Biochemist: The target is bacterial L-ribulose-5-phosphate 4-epimerase.

Target sequence: MSETKNLEYMEIRDQICDVCHKMWQLGWVAANDGNVSVKLEDGTFLATPTGISKSFITPDKLVHINANGEILDGPEGAKPSSEIKMHLRCYEEREDVRSVVHAHPPTATGYAVAHLDLDRYTMIETIIAIGSVPVTPFGTPSTYEVPEAIAPYLQKHDVLLLANHGALTVGCDLITAYYRMETLELYAKISLTAHLLGGEKEVSKENIDRLINMREGYGVTGKHPGFKRYRKE

Starting minibinder: MEKLEKMDYKEFKKAYKEVREKDPEVAEGYEKIKKNHPELDEEDISIKMGSAYFQYVYADIEISLSEMLKKGFEALDEKYK

Modelled complex:
């Protein structure tokens, strides 16, 4: 065991590992898929390394990086996730974001593969928490194509589907970003189920507006795309 | 034939607004979107045009920004009918 008792931010490191283990247990990641980062108070970041299953992550394996993705501390030879550029762009675009989560939740990723936005306003909790979820254009993973593809959408969204790739959530802290991923996957499952049962029935516009307006009173942070449902199926 | 300059989203928004002000056909397309889709605010439209711009750049398609925007507005109008 390394000298982990002296690692800074042990509570955050433990939370990152717990989220990683949960994502693996939920079946959202396979092999080395998925990545998590948290912005620290000094403007640096803790991030999951490349090449390690989220089921095996421990606090000492996390990498400490600067805003350019350069290693400040970590295991010898460790590198941040190959998708770290995507995470860093989220922090650049959004001062309110302090954590980013990327995974492949199967039902939500199915919508990403089908190029189908999750834009039906059907569930109370989903409307309040995340609103609609767009599919952002394809970008080659580990390149600057992904940051550029998501940047316009980060202006109004905390939750994105990435075409042919997976899902991305942001939050004011790790648990918020992680809960948005849970909400996304549940929303996708229910939307698919309702579609198979003959189609989704949306909440009325009046009630959708009421639900969105409740966010401030509940202390829900971040962005919301608002009501955008304009067409009838 | 022109090629789109590679821009980040902040740079794109500036160029988009300039072209929208200077090209009457682009301005007409924008106003049609506002009329037909009043639920889309200015940032919503900008997000969709930025998304379209990004796709054209990475496909290396020879097109001017004006022509890309005209096609982008047409596609947006059709999708949300």
């Amino acid at each position: 065991m390394s000298e982990t008792k002296n690692l800074e931010y042990m509570e955050i490191r433990d939370q990152i590992c717990d989220v990683c283990h949960k994502m693996w247990q939920l079946g959202w990641v396979a092999a080395n898929d998925g990545n998590v980062s948290v912005k620290l108070e000094d403007g640096t970041f803790l991030a999951t390394p490349t090449g390690i299953s989220k089921s095996f992550i421990t606090p000492d394996k996390l990498v400490h990086i600067n805003a350019n993705g350069e290693i400040l501390d970590g295991p010898e030879g460790a590198k941040p996730s190959s998708e770290i550029k995507m995470h860093l762009r989220c922090y650049e675009e959004r001062e309110d974001v302090r954590s980013v989560v990327h995974a492949h939740p199967p039902t939500a990723t199915g919508y990403a593969v089908a190029h189908l936005d999750l834009d039906r306003y059907t569930m109370i909790e989903t409307i309040i928490a995340i609103g609609s979820v767009p599919v952002t254009p394809f970008g080659t993973p580990s390149t600057y194509e992904v940051p550029e593809a998501i940047a316009p959408y980060l202006q109004k969204h905390d939750v994105l589907l990435l075409a042919n790739h997976g899902a991305l959530t942001v939050g004011c802290d790790l648990i918020t970003a992680y809960y948005r991923m849970e909400t996304l996957e549940l929303y996708a499952k229910i939307s698919l189920t309702a579609h198979l049962l003959g189609g989704e029935k949306e909440v009325s516009k009046e009630n959708i507006d009421r639900l969105i307006n409740m966010r401030e009173g509940y202390g829900v942070t971040g962005k919301h795309p608002g009501f955008k449902r304009y067409r009838k199926e | 034939m022109e090629k789109l300059e590679k821009m980040d989203y902040k740079e794109f928004k500036k160029a988009y607004k300039e072209v929208r002000e200077k090209d009457p056909e682009v301005a007409e397309g924008y106003e049609k979107i506002k009329k037909n889709h009043p639920e889309l605010d200015e940032e919503d439209i900008s997000i969709k045009m930025g998304s379209a711009y990004f796709q054209y750049v990475y496909a290396d398609i020879e097109i001017s920004l004006s022509e890309m925007l005209k096609k982008g507005f047409e596609a947006l109008d059709e999708k949300y009918k």

Structural biologist: Every structure and outcome here comes from prediction rather than measurement.

Biochemist: What does D to E at binder position 44 do?

Structural biologist: The mutant ranks far lower than the starting design. D44, on helix 3, forms salt bridges with target K156 and K228. Glutamate keeps the charge, yet the binder can no longer be placed reliably. The extra methylene may push the carboxylate out of register with those lysines.

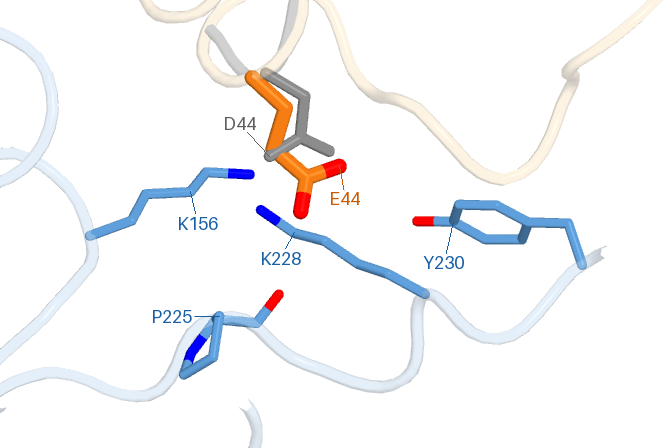
D to E at position 44, overlaid on the earlier pose, with the old side chain gray, the new one orange, and target residues including K156 and K228 blue. Only one of the repeated predictions is pictured each time, with dashes for its possible hydrogen bonds; the discussion ignores those that don't recur across predictions.

Biochemist: And that substitution with H to R at position 37 and K to R at position 79?

Structural biologist: This greatly underperforms the start in silico. Binder loop residue H37 has no steady target contact, while K79 on helix 4 pairs with target D117. The mutant's placement is uncertain, and E44 alone could account for the loss.

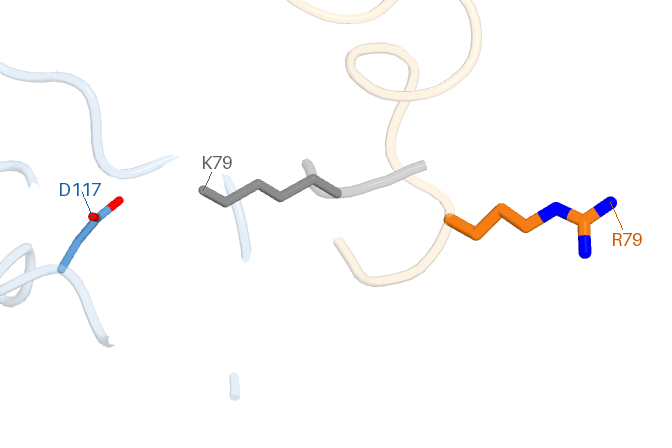
K to R at position 79, overlaid on the earlier pose, with target D117.

Biochemist: What about F to L at position 54?

Structural biologist: It is predicted to destabilize the complex severely. On helix 3, F54 lies against target P137, E145, E148 and A149. With leucine, no dependable binding mode emerges, suggesting that a smaller, branched side chain cannot cover this patch as the ring does.

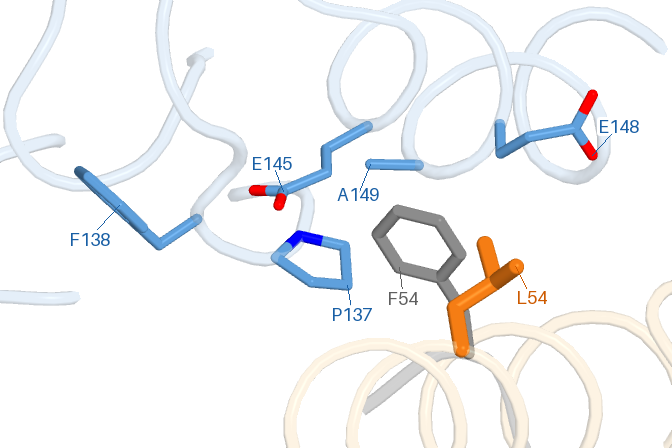
F to L at position 54, with target P137, E145, E148 and A149.

Biochemist: How does Y to Q at position 58 fare?

Structural biologist: It ranks far higher and becomes the best design so far. Y58, on helix 3, simply rests against target E145. Glutamine keeps that contact and adds hydrogen bonds to E145 and the backbone of target F138. Its flexible amide probably reaches polar partners that the rigid ring cannot.

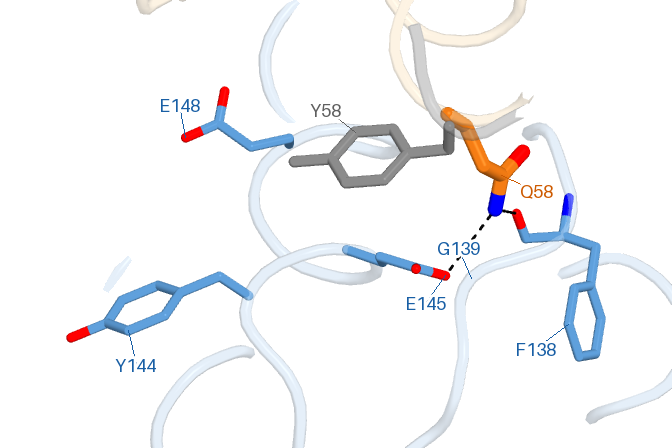
Y to Q at position 58, with target F138 and E145.

Biochemist: Keeping Q58, what about K to R at position 13, S to N at position 51 and K to I at position 81?

Structural biologist: That ranks far below the best design so far. Binder K13 and K81 only graze target Q155 and K232, respectively, whereas S51 on helix 3 hydrogen-bonds to target Y153. The mutant has no trustworthy placement. Asparagine may fit poorly where serine sits, but the three effects cannot be separated.

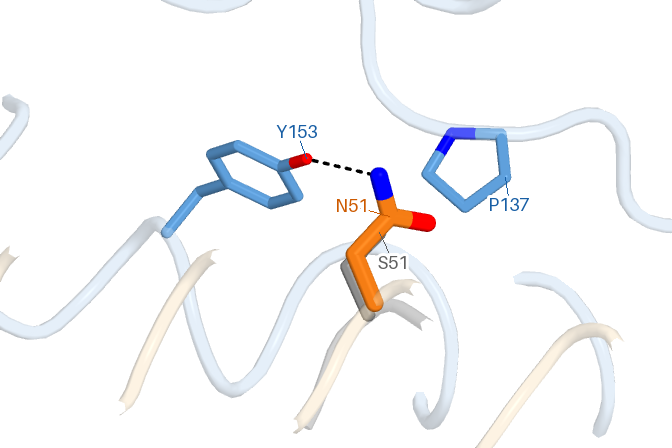
S to N at position 51, with target P137 and Y153.

Biochemist: And G to S at position 50?

Structural biologist: It underperforms in silico. G50, on helix 3, scarcely reaches target P152. Serine makes fuller contact, but binder Y9 loses its contact with target A151. The added polar side chain may suit the proline surface poorly and disturb nearby packing.

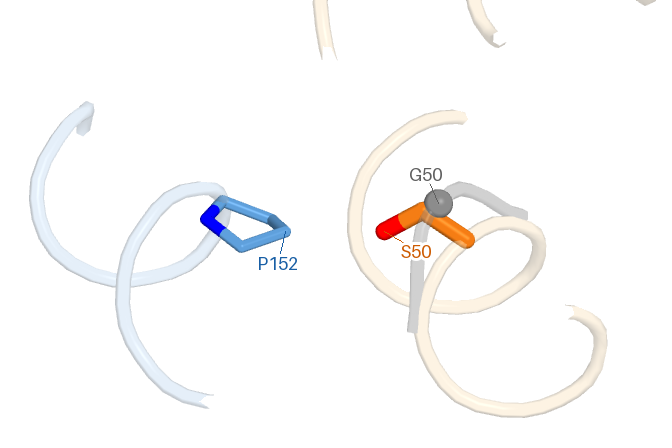
G to S at position 50, with target P152.

Biochemist: What happens with Q to L at position 55?

Structural biologist: The mutant ranks much lower. Both side chains lie against target P137 from helix 3, so the contacts do not explain the drop. A polar tip may matter here.

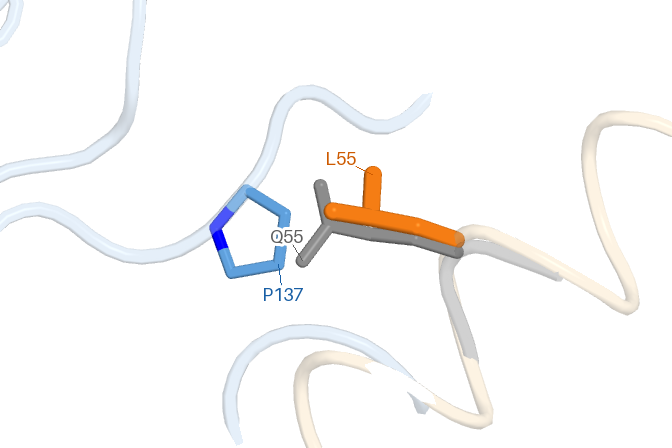
Q to L at position 55, with target P137.

Biochemist: How about L to F at position 40, G to A at position 50 and K to L at position 81?

Structural biologist: The ranking is essentially unchanged, so none is kept. In a binder loop, F40 retains leucine's contact with target K228 and adds Y230. Binder A50 meets target P152, position 81 still grazes target K232, and binder E78 gains a backbone hydrogen bond to that lysine. Packing is lost between binder Y9 and target A151, and between binder Q58 and target E145, perhaps offsetting the gains.

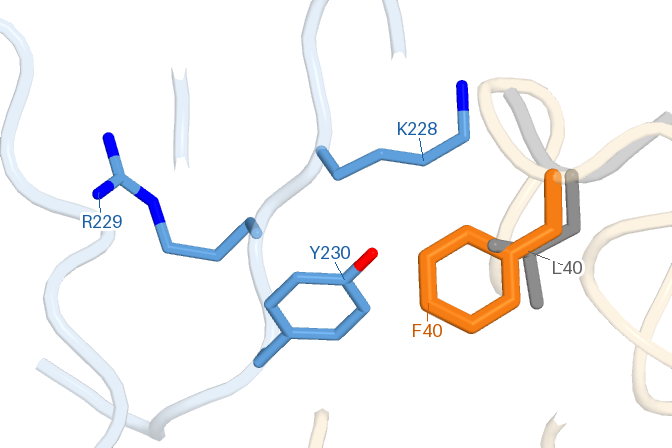
L to F at position 40, with target K228, R229 and Y230.

Biochemist: What does E to W at position 43 do?

Structural biologist: It is predicted to destabilize the complex greatly. E43, on helix 3, lies along target Q155 and K156; tryptophan instead contacts target Y153, K156, K228 and Y230. Binder D41 gains a salt bridge to target K228, but binder D44 loses its packing and salt bridge with K156, and binder Y9 loses target Q155. Removing an acid and adding bulk probably upsets this lysine-rich region.

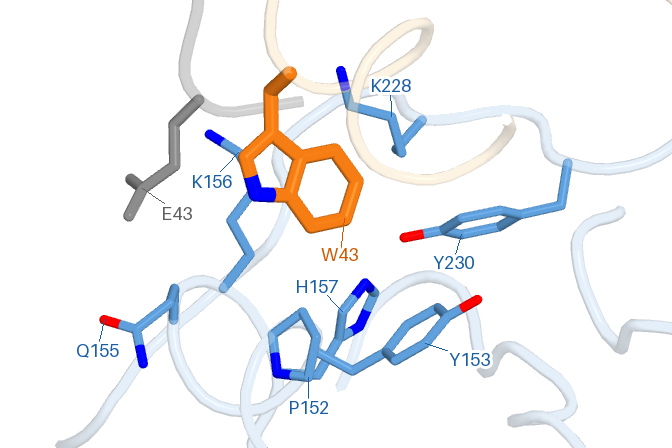
E to W at position 43, with target Y153, Q155, K156, K228 and Y230.

Biochemist: And Y to F at position 9, E to F at position 43 and I to V at position 47?

Structural biologist: Together they rank far lower. Before substitution, Y9 on helix 1 contacts target A151, P152 and Q155, while I47 on helix 3 covers target P152, Y153 and K156. The mutant cannot be positioned with confidence. Losing the hydroxyl, the acid near K156 or a packing methyl group could each contribute.

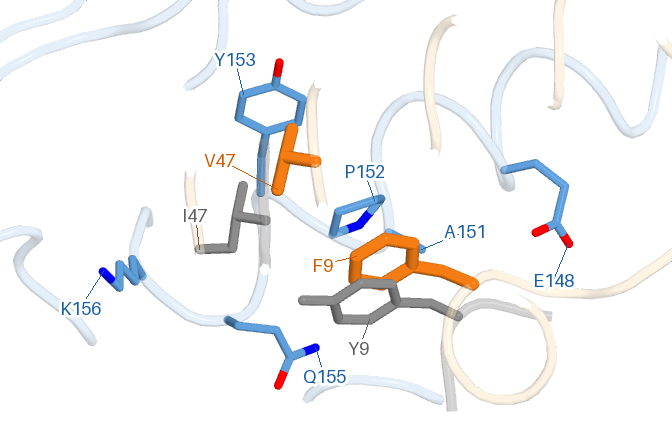
Y to F at position 9 and I to V at position 47, with target A151, P152, Y153, Q155 and K156.

Biochemist: What does F to L at position 54 do now that Q58 is present?

Structural biologist: Again it heavily underperforms in silico. The ring's packing across target P137, E145, E148 and A149 gives way to an uncertain arrangement. Binder Q58 apparently cannot compensate.

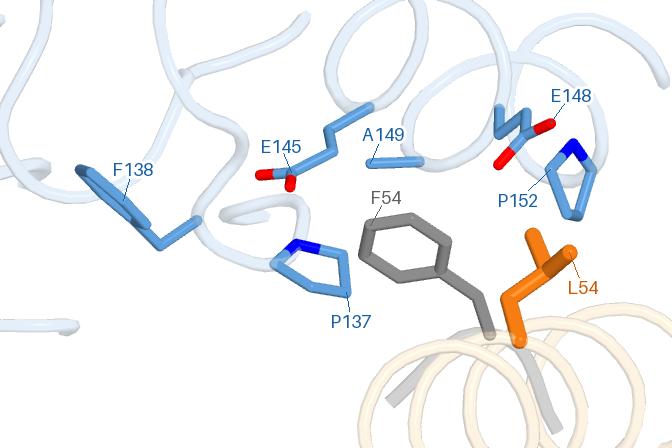
F to L at position 54, with target P137, E145, E148, A149 and P152.

Biochemist: What about Q to L at position 55, Q to R at position 58 and K to D at position 81?

Structural biologist: This mutant ranks lower. Binder L55 still meets target P137. R58 keeps the hydrogen bond to the target's F138 backbone and forms a salt bridge with E145, while the binder's terminal D81 pairs with target K232. Binder Y9 loses target A151. The drop is smaller than with L55 alone, so the new charge pairs may partly compensate.

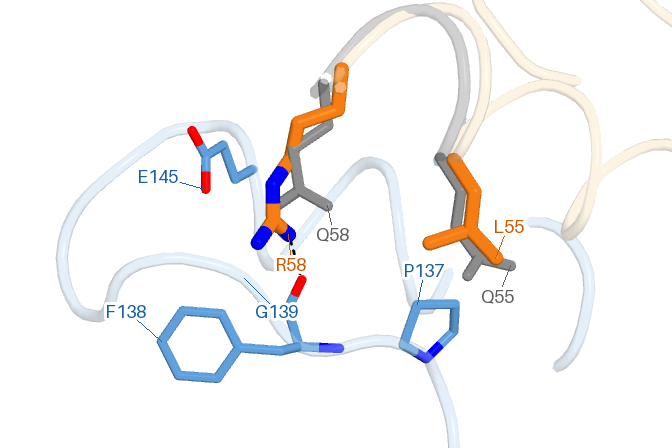
Q to R at position 58 and Q to L at position 55, with target P137, F138 and E145.

Biochemist: And E to L at position 43, Q to E at position 58 and K to R at position 79?

Structural biologist: They are predicted to destabilize the complex sharply, leaving no reliable geometry. Binder E58 would face target E145 with a like charge, and L43 removes an acid beside target K156. Binder K79 only skims target Y230 in the best design so far, making the other two likelier causes, though neither is isolated.

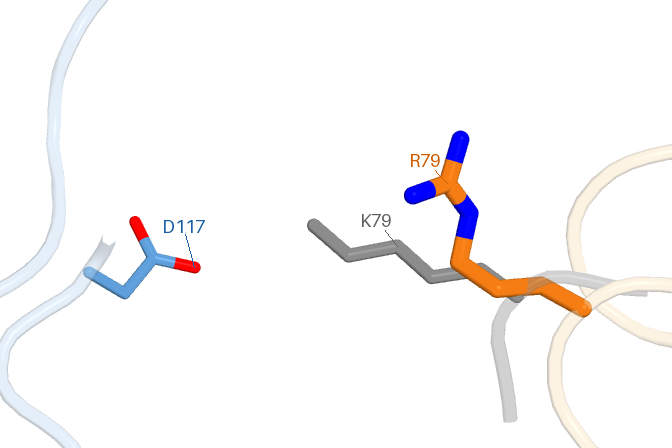
K to R at position 79, overlaid on the earlier pose, with target D117.

Biochemist: How does Y to D at position 80 compare?

Structural biologist: It underperforms in silico. Y80, on helix 4, rests against target R229 and Y230. Aspartate contacts target R231 instead, and binder Q58 loses its hydrogen bond to the target's F138 backbone. Even among basic residues, a broad ring seems more useful here than a short acid.

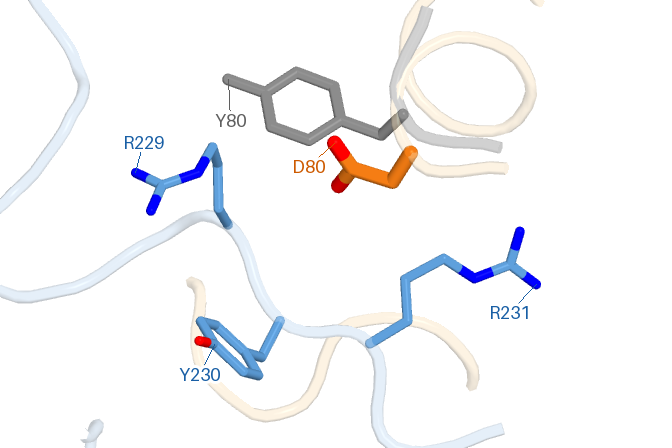
Y to D at position 80, with target R229, Y230 and R231.

Biochemist: What about Y to F at position 9, F to K at position 54 and K to R at position 81?

Structural biologist: That ranks far lower, and its docking is unresolved. Binder position 9 loses its hydroxyl, position 81 starts with only a glancing contact to target K232, and lysine replaces the ring covering target P137 and A149. The leucine results make position 54 a plausible cause without clearing the others.

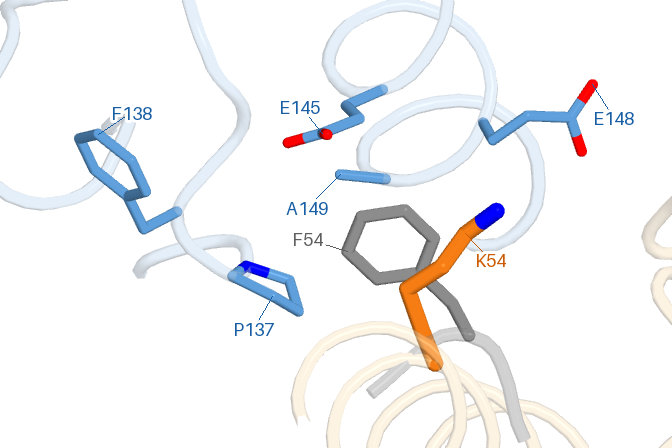
F to K at position 54, with target P137, E145, E148 and A149.

Biochemist: And N to L at position 36, E to G at position 39 and Q to E at position 55?

Structural biologist: This outperforms the best design so far in silico, and all three are kept. On helix 2, N36 has no steady contact, whereas leucine brushes target Y230, R231 and K232. Loop position 39 stays in light contact around target F227 and K228, and E55 still meets target P137.

Elsewhere, binder P38 gains packing with target Y230, binder Y80 reaches target K228, and binder K79 gains a salt bridge to target D119, although Q58 loses its bond to the target's F138 backbone. Glycine may let the loop settle differently, but no single substitution can take the credit.

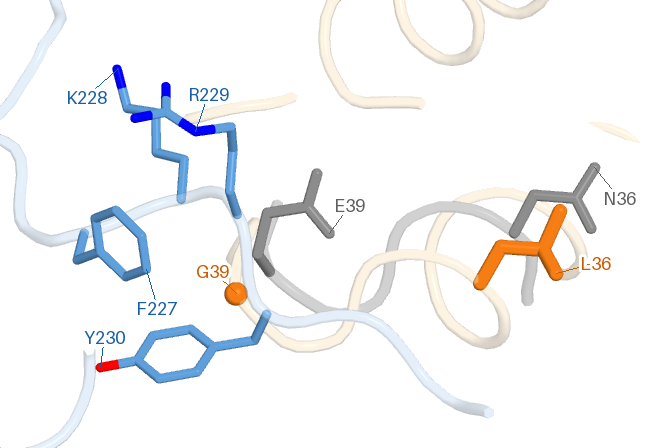
E to G at position 39 and N to L at position 36, with target F227, K228, R229 and Y230.

Biochemist: Which design is best overall?

Structural biologist: The one combining L36, G39, E55 and Q58, which ranks far higher than the start and has a confidently predicted interface.

Final sequence: MEKLEKMDYKEFKKAYKEVREKDPEVAEGYEKIKKLHPGLDEEDISIKMGSAYFEYVQADIEISLSEMLKKGFEALDEKYK

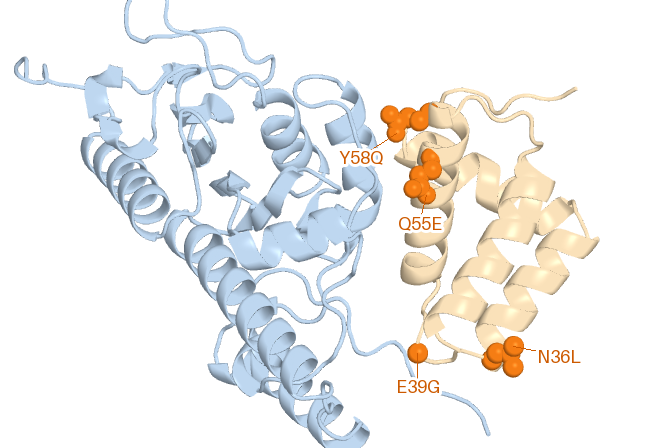
The final complex, with the target pale blue, the binder pale orange and side chains that differ from the start as orange spheres.

Biochemist: What does this target want from a binder?

Structural biologist: The predictions favor an interface carried by helix 3. It places aromatic F54 over target P137 and A149, hydrophobic I47 against target P152 and Y153, and small, polar S51 within hydrogen-bonding reach of Y153. At position 58, an amide that bonds to target E145 is strongly preferred to tyrosine. Binder acids D41, E43 and D44 surround target K156, with the shorter acid favored at 44.

At the edges, binder Y9 covers target A151, P152 and Q155, binder K79 pairs with target D117 and D119, and the binder's P38, L40 and aromatic Y80 meet the target stretch from K228 to Y230.

The predictions argue against trading the ring at 54 for leucine or the ring at 80 for aspartate, and against tryptophan at 43, serine at 50 and leucine at 55, where a polar side chain looks preferable. Extra contacts are no guarantee of a higher ranking, especially when they displace existing ones.